Designing a minibinder against a Micromonospora antibiotic biosynthesis monooxygenase

A glycine lay in one of the helices of the binding site on this target, the antibiotic biosynthesis monooxygenase from Micromonospora. Having no side chain, it left its backbone open to an approaching protein. The rest of the site combined helical residues with a few strand and loop residues. Both the structures and the binding effects described here came from computer models and were not measured.

Target sequence: MDPSLTGTPPVEVIEMSFVQVVEYQTDRPAEMRRLSEEWTREHPSPGPARVTLAEDRDRPGHFVLVAEFDSYEQAMTHSGRPETGEYAERMRQLATGEPRYVNLEVTHRQM

Starting 93-residue minibinder: MEEQLEELRREFAELGKELAAQGFFFFYQNVMASLRRLKRLAKKAKKNPKGEEKFRSEVRVVLEALQAFQEFNPGIPEQELRRVMRKLEELLQ

The two are predicted to dock like this:
Amino acid sequence: MDPSLTGTPPVEVIEMSFVQVVEYQTDRPAEMRRLSEEWTREHPSPGPARVTLAEDRDRPGHFVLVAEFDSYEQAMTHSGRPETGEYAERMRQLATGEPRYVNLEVTHRQM
Amino acid sequence: MEEQLEELRREFAELGKELAAQGFFFFYQNVMASLRRLKRLAKKAKKNPKGEEKFRSEVRVVLEALQAFQEFNPGIPEQELRRVMRKLEELLQ
Repeated sequence: MDPSLTGTPPVEVIEMSFVQVVEYQTDRPAEMRRLSEEWTREHPSPGPARVTLAEDRDRPGHFVLVAEFDSYEQAMTHSGRPETGEYAERMRQLATGEPRYVNLEVTHRQM
Repeated sequence: MEEQLEELRREFAELGKELAAQGFFFFYQNVMASLRRLKRLAKKAKKNPKGEEKFRSEVRVVLEALQAFQEFNPGIPEQELRRVMRKLEELLQ
């Protein structure tokens, strides 16, 4: 981010973004989406900058949650908050099987 | 160092089962992932100074996360977490 009229934070902070992907299965995808919407509305406090839920086109019933954070440190701290634990438990109860986690340091981003 | 890290990982895994059962599933998974990464970084640290700095940085991230967790959740077993944190601090000595 260039120095702008808005006074944005330093570019190097933005360049250290972290992404966590949670692969899960569910036969209740509408409830999973509702959980995510309710959570975001009720807990606008600092958390991931963006959350995306998506279904694998080639494997119906298989989804990913993609959470984008400003840093790995923020993601670690966020995951330890009690309200994040409440979300995680409700998500786990809606999922079938054990979710798989992929932790990604962003090496490149392009429009 | 590798033996110390494996013992630490096992110790947190046992404590972390209780944390996950209380709803801290993401936190448990994140700390476990960091502890696995520490084992890989320890091998690189033997080979060059940049690997050493990455190792120490990862240890500090885990320590800070555990400290914040205790502050957010004062009712959680403090003694076991502090023992894990002390072992992580020893890795920085």

The binder presented its second and third helices to the target. Each candidate combined several edits and was compared with the parent sequence, the best design up to that point, so no outcome could be assigned to a single edit.

The first candidate, p.Phe27Trp, p.Asn30Arg and p.Glu58Met, was predicted to bind far worse. In the parent, Phe27 lay against the target's Ser79 and Gly80, while Asn30 hydrogen-bonded to the target's Gln20 and Ser79. The larger side chains may have crowded this region, but no reliable complex was obtained to show it.

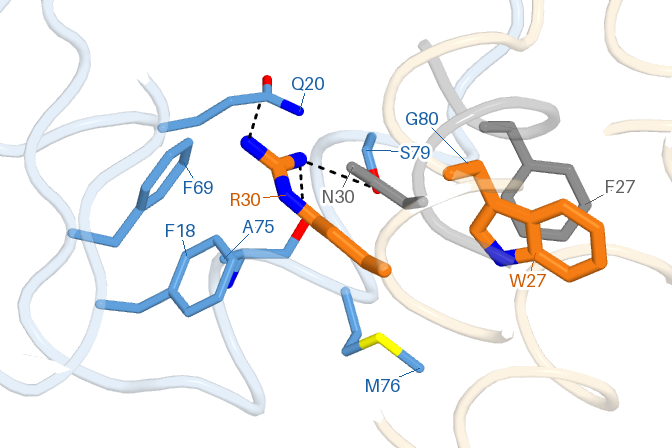
The p.Asn30Arg and p.Phe27Trp edits near target Gln20, Met76, Ser79 and Gly80, with old side chains in gray, new ones in orange and target residues in blue. Here and below, any dashes link polar atoms that lie close in one sampled model; a bond that most other predictions lack is treated as absent in the text.

Combining p.Phe26Ala, p.Phe27Ala, p.Val31Asp and p.Ala68Tyr was computed to be strongly unfavorable. The binder's Phe26 had packed against the target's Tyr87, Ala88, Met91 and Tyr101. Removing its ring and that of Phe27 probably cost much buried surface, although the binding mode was again uncertain.

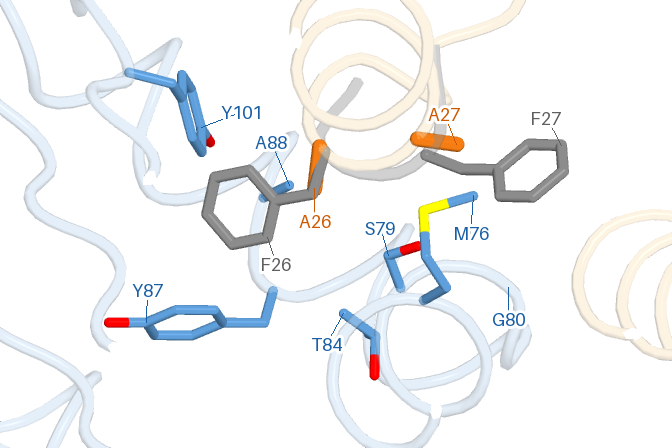
The p.Phe26Ala and p.Phe27Ala edits near target Ser79, Gly80, Ala88 and Tyr101.

With p.Phe25Thr, p.Arg37Met and p.Glu58Met, predicted affinity was much lower. The binder's Thr25 still reached the target's Tyr101 but not Pro99, and binder Phe24 left target Pro82. Met58 gained packing on the target's Tyr72 and other contacts appeared, so the contacts did not readily explain so large a decline.

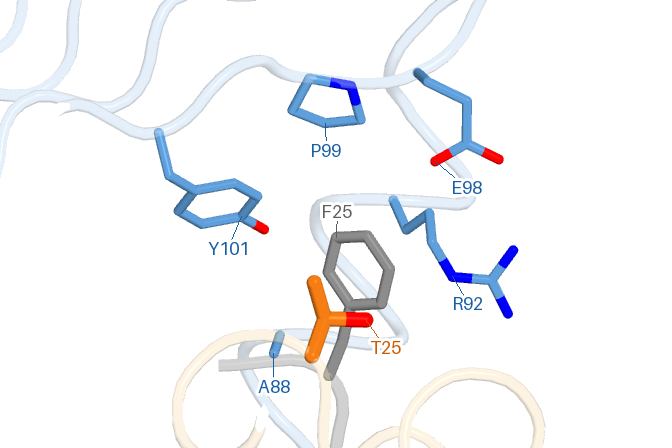
The p.Phe25Thr edit near target Pro99 and Tyr101.

The candidate carrying p.Phe26Tyr, p.Arg37Tyr and p.Val61Thr outperformed the parent in silico. Each new side chain offered a hydroxyl group and made a hydrogen bond to the target: Tyr26 to Gln20, Tyr37 to Glu105 and Thr61 to Glu73. The Tyr26 ring stayed against the target's Ala88 and Tyr101 and now met Ser79 and Thr84, while binder Lys54 formed a salt bridge with target Glu105. Pairing polar groups while preserving packing plausibly outweighed the losses, which included the bond from binder Asn30 to target Ser79. This candidate became the parent sequence.

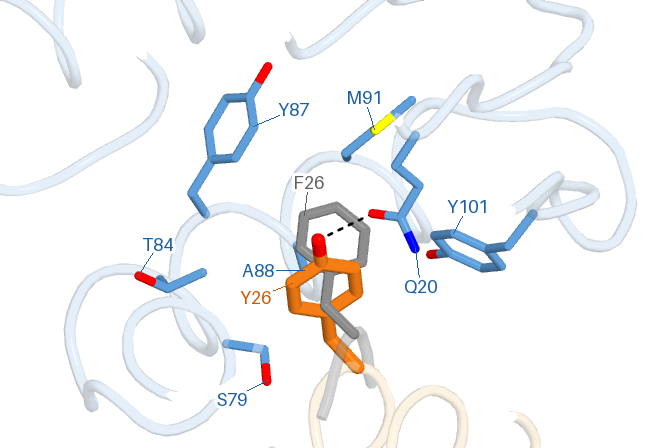
The p.Phe26Tyr edit among target Gln20, Ser79, Thr84, Ala88 and Tyr101.

Together, p.Ala33Gly, p.Ala68Val and p.Phe72Ala were predicted to impair binding severely. The binder's Phe72 had covered the target's Thr77, Gly80 and Arg81, whereas alanine only grazed Pro82. The other two positions stayed at the margin of the interface. The missing ring was a likely cause, though glycine could also have destabilized the binder's second helix.

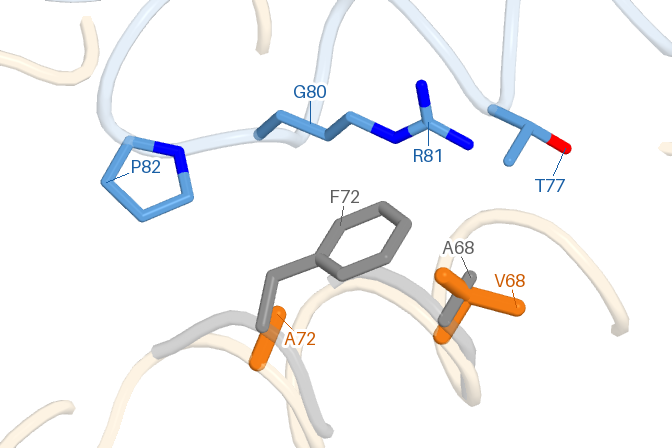
The p.Phe72Ala and p.Ala68Val edits near target Thr77, Gly80, Arg81 and Pro82.

The next candidate, p.Tyr37Met, p.Thr61Asn, p.Ala68Arg and p.Phe72Asn, underperformed by a wide margin in silico. Methionine could not replace the binder's hydrogen bond to target Glu105. Asn61 kept the target's Tyr72 but lost Glu73 and Met76, and binder Asn72 hardly reached the surface that phenylalanine had covered. New packing between binder Arg68 and target Glu73 apparently did not compensate.

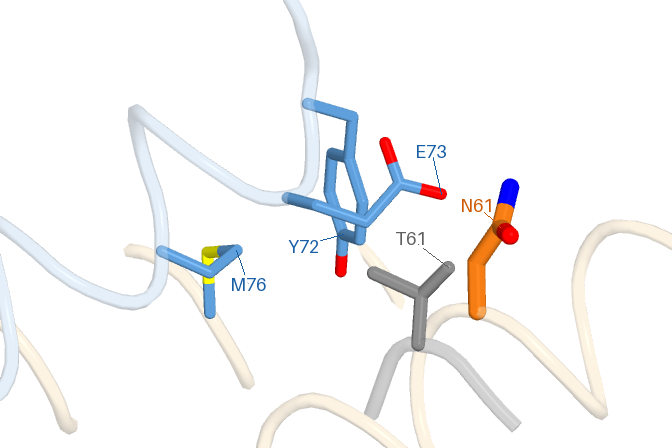
The p.Thr61Asn edit beside target Tyr72, Glu73 and Met76.

Introducing p.Lys17Glu, p.Gln29Ile, p.Ala33Gln and p.Ser34Ala was predicted to improve binding. The binder's Gln33 reached and hydrogen-bonded to the target's Asn103, as did binder Asn30; amides pair well because each can both donate and accept. Ile29 offered a nonpolar surface to the target's Tyr101. Ala34 gave up serine's bond to target Tyr72, but binder Glu58 formed one instead, and alanine generally favors a helix. Binder Thr61 lost its bond to target Glu73, and Glu17 made no lasting contact. All four edits were carried forward in the new parent sequence.

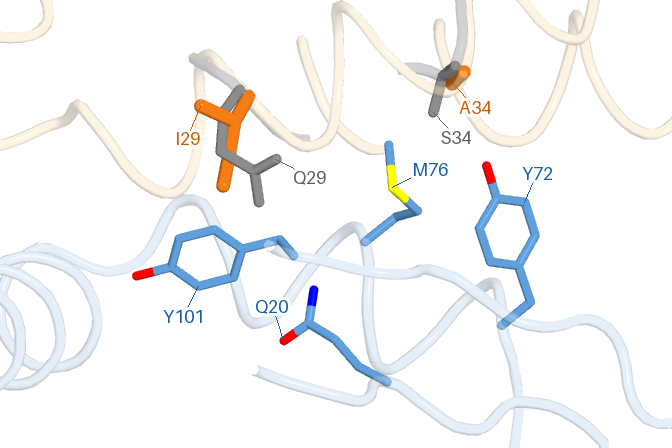
The p.Ser34Ala and p.Gln29Ile edits near target Tyr72, Met76 and Tyr101.

Predicted affinity was lower after p.Phe25Ala, p.Ile29Val, p.Glu58Arg and p.Phe72Leu. The binder's Phe25 had by now settled against the target's Arg92, which alanine scarcely reached, and Leu72 retained only target Arg81. Arg58 made a salt bridge to the target's Glu105, but the binder's hydrogen bonds from positions 30, 37 and 58 disappeared. The new charge pair seemed insufficient to offset these losses.

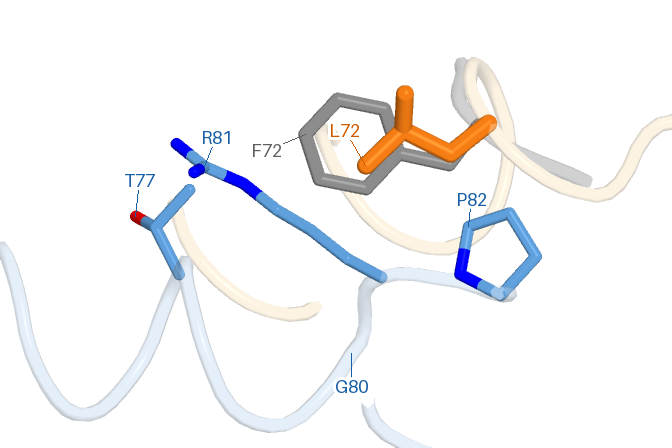
The p.Phe72Leu edit beside target Thr77, Gly80 and Arg81.

A candidate with p.Tyr26Lys, p.Ile29Met, p.Gln33Thr and p.Glu58Tyr was predicted to bind much worse. It could not be placed reliably on the target. One possible reason was that lysine put a flexible, charged chain where the binder's Tyr26 ring had been closely surrounded.

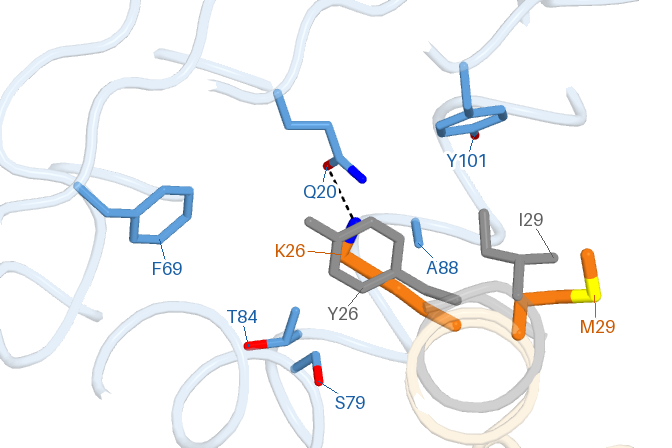
The p.Tyr26Lys and p.Ile29Met edits near target Gln20, Ala88 and Tyr101.

The set p.Glu6Asp, p.Phe25Gly, p.Phe72Tyr and p.Asn73Tyr was computed to be unfavorable. Binder position 6 stayed away from the interface, and Gly25 lost the target's Arg92. The binder's new Tyr72 exchanged target Thr77 for Pro82. Its neighbor Tyr73 also rested on Pro82, giving up asparagine's hydrogen bond to the backbone of target Gly80. The added ring contacts probably did not repay the lost bond and packing.

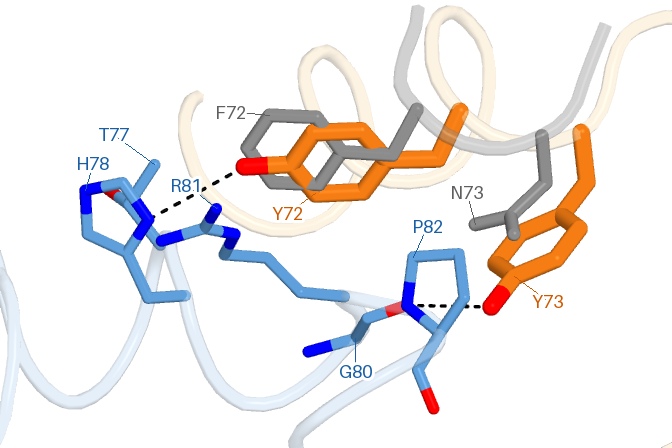
The p.Phe72Tyr and p.Asn73Tyr edits near target Thr77, Gly80, Arg81 and Pro82.

With p.Phe27His, p.Val31Ile and p.Gln33Asn, predicted affinity was essentially unchanged, and the parent was kept. The compact, polar His27 ring preserved packing on the target's Ser79 and Gly80 and hydrogen-bonded to both. Ile31 remained peripheral. The shorter Asn33 lost its bond to target Asn103, and binder Asn30 switched from Asn103 to Ser79. Gains and losses may have cancelled.

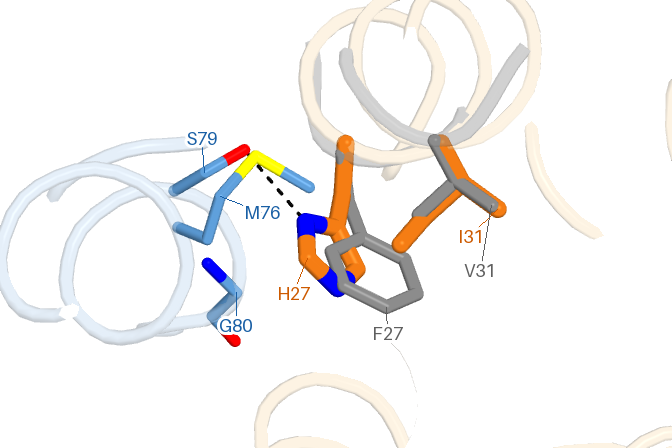
The p.Phe27His and p.Val31Ile edits near target Met76, Ser79 and Gly80.

The edits p.Phe24Tyr, p.Glu58Asp and p.Ala65Arg were predicted to impair binding greatly. Tyr24 no longer touched the target's Pro82, and Asp58 lacked glutamate's bond to target Tyr72. Arg65 extended from target Met76 to Gly80, while the binder's Phe72 lost Thr77 and Gly80, suggesting that arginine had displaced the ring. The bond from binder Tyr37 to target Glu105 was also lost.

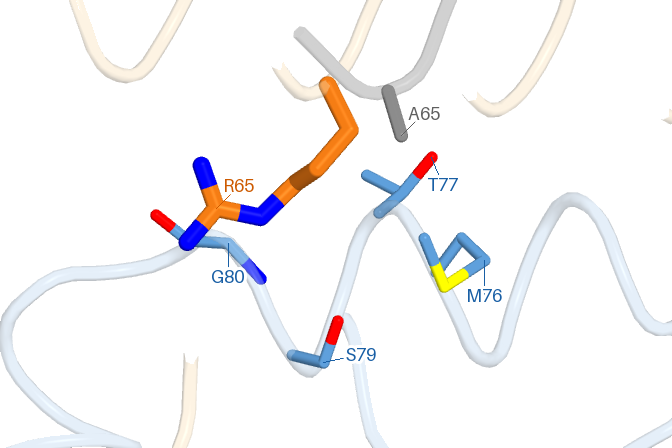
The p.Ala65Arg edit beside target Met76, Thr77 and Gly80.

Another candidate, p.Gly23Thr, p.Phe24Val, p.Phe27Tyr and p.Asn73Trp, was predicted to bind far worse. Val24 lost the target's Pro82, Trp73 lost the Gly80 backbone, and binder Tyr37 again parted from target Glu105. Tyr27 packed as phenylalanine had, so its contacts revealed no fault. Replacing the binder's loop glycine may also have strained the turn into the second helix.

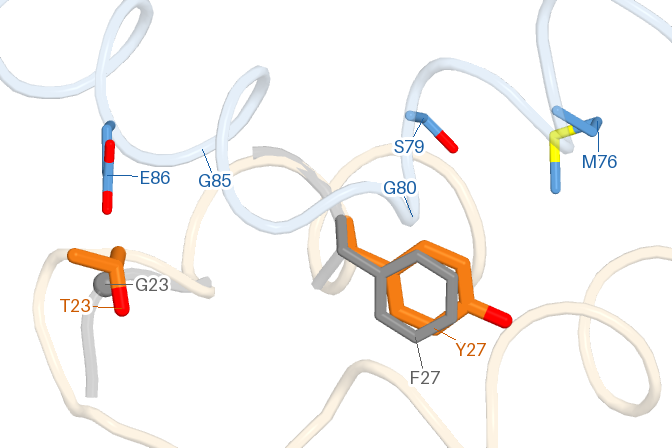
The p.Phe27Tyr and p.Gly23Thr edits near target Ser79, Gly80, Gly85 and Glu86.

The combination p.Phe25Tyr, p.Gln33Leu and p.Ala34Gly was computed to be about neutral and was not carried forward. Tyr25 kept an aromatic ring against the target's Arg92. The binder lost its hydrogen bonds to target Asn103 and Tyr72, which suggested that these were dispensable here; the contacts did not show what, if anything, made up for them.

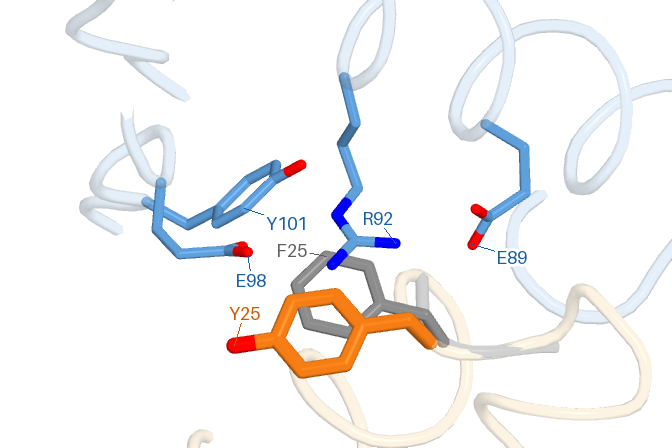
The p.Phe25Tyr edit beside target Arg92.

The candidate with p.Phe25Leu, p.Glu58Ala and p.Thr61Ser underperformed in silico. Leu25 still met the target's Arg92, but Ala58 lost target Tyr72 altogether, and Ser61, lacking threonine's methyl group, lost target Met76. Thinner packing along this target helix was a reasonable explanation.

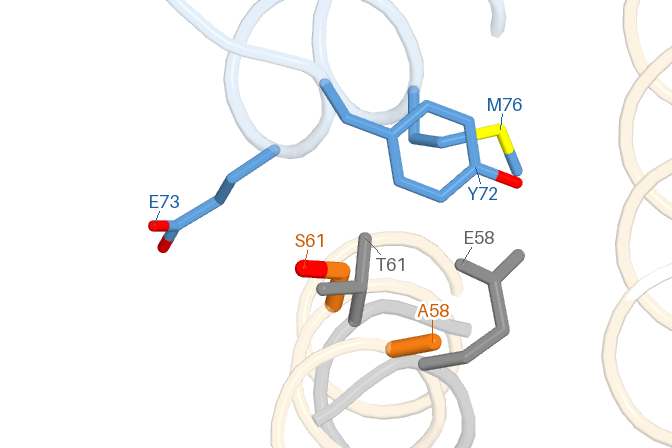
The p.Thr61Ser and p.Glu58Ala edits beside target Tyr72, Glu73 and Met76.

Predicted affinity was far lower with p.Phe27Tyr, p.Ala34Leu and p.Phe69Tyr. The binder's Phe27 and Phe69 had both rested on the target's Gly80, and Ala34 lay near target Tyr72 and Met76. All three edits added bulk and may have prevented close approach, but no dependable complex emerged to confirm this.

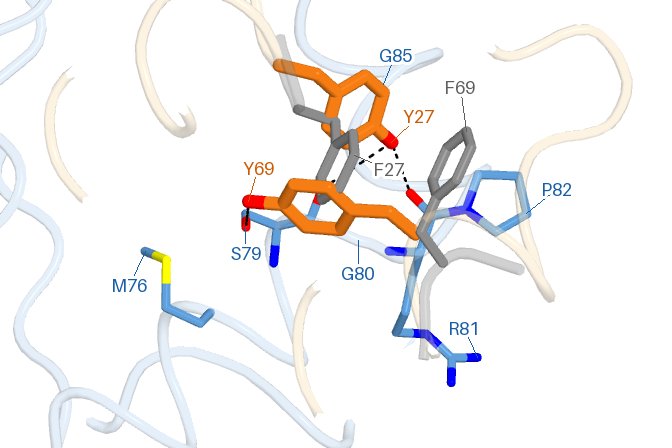
The p.Phe27Tyr and p.Phe69Tyr edits near target Ser79 and Gly80.

The best design overall was the seventh candidate, which carried p.Lys17Glu, p.Phe26Tyr, p.Gln29Ile, p.Ala33Gln, p.Ser34Ala, p.Arg37Tyr and p.Val61Thr. Its interface was modelled with confidence, and it was predicted to bind far better than the starting design.

Final sequence: MEEQLEELRREFAELGEELAAQGFFYFYINVMQALRYLKRLAKKAKKNPKGEEKFRSEVRTVLEALQAFQEFNPGIPEQELRRVMRKLEELLQ

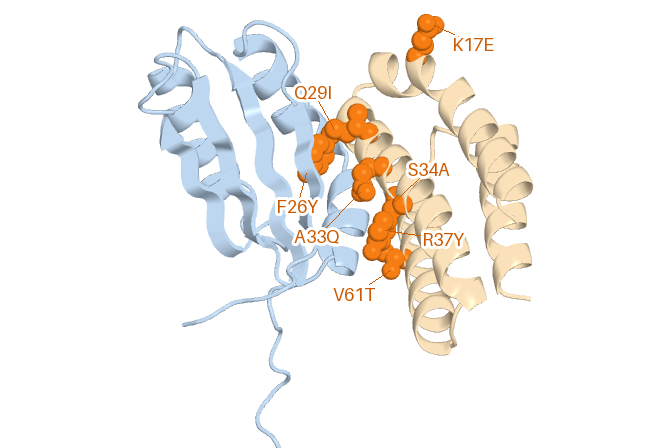
The final complex, with the target in pale blue, the binder in pale orange and side chains that differ from the start as orange spheres.

Read with the caution that grouped edits require, the predictions favored a close aromatic cover over the target's Gly80: phenylalanine at binder positions 27, 69 and 72, with histidine tolerated at 27 and Asn73 bonding to the exposed backbone. They favored Tyr26 between the target's Gln20, Ala88 and Tyr101, supported by Phe24 on Pro82, an aromatic residue at 25 on Arg92 and Ile29 on Tyr101. Along the target's strands, the preferred binder residues were polar: Asn30 for Gln20, Tyr37 and Lys54 for Glu105, and, less strictly, Gln33 for Asn103. The target's Tyr72, Glu73 and Met76 were best matched by binder Glu58 and Thr61, with small residues at 34 and 65. The predictions disfavored candidates that removed the binder's rings at 26, 27 or 72, added bulk at 27, 30, 34, 65 or 69, or replaced Asn73 with an aromatic residue.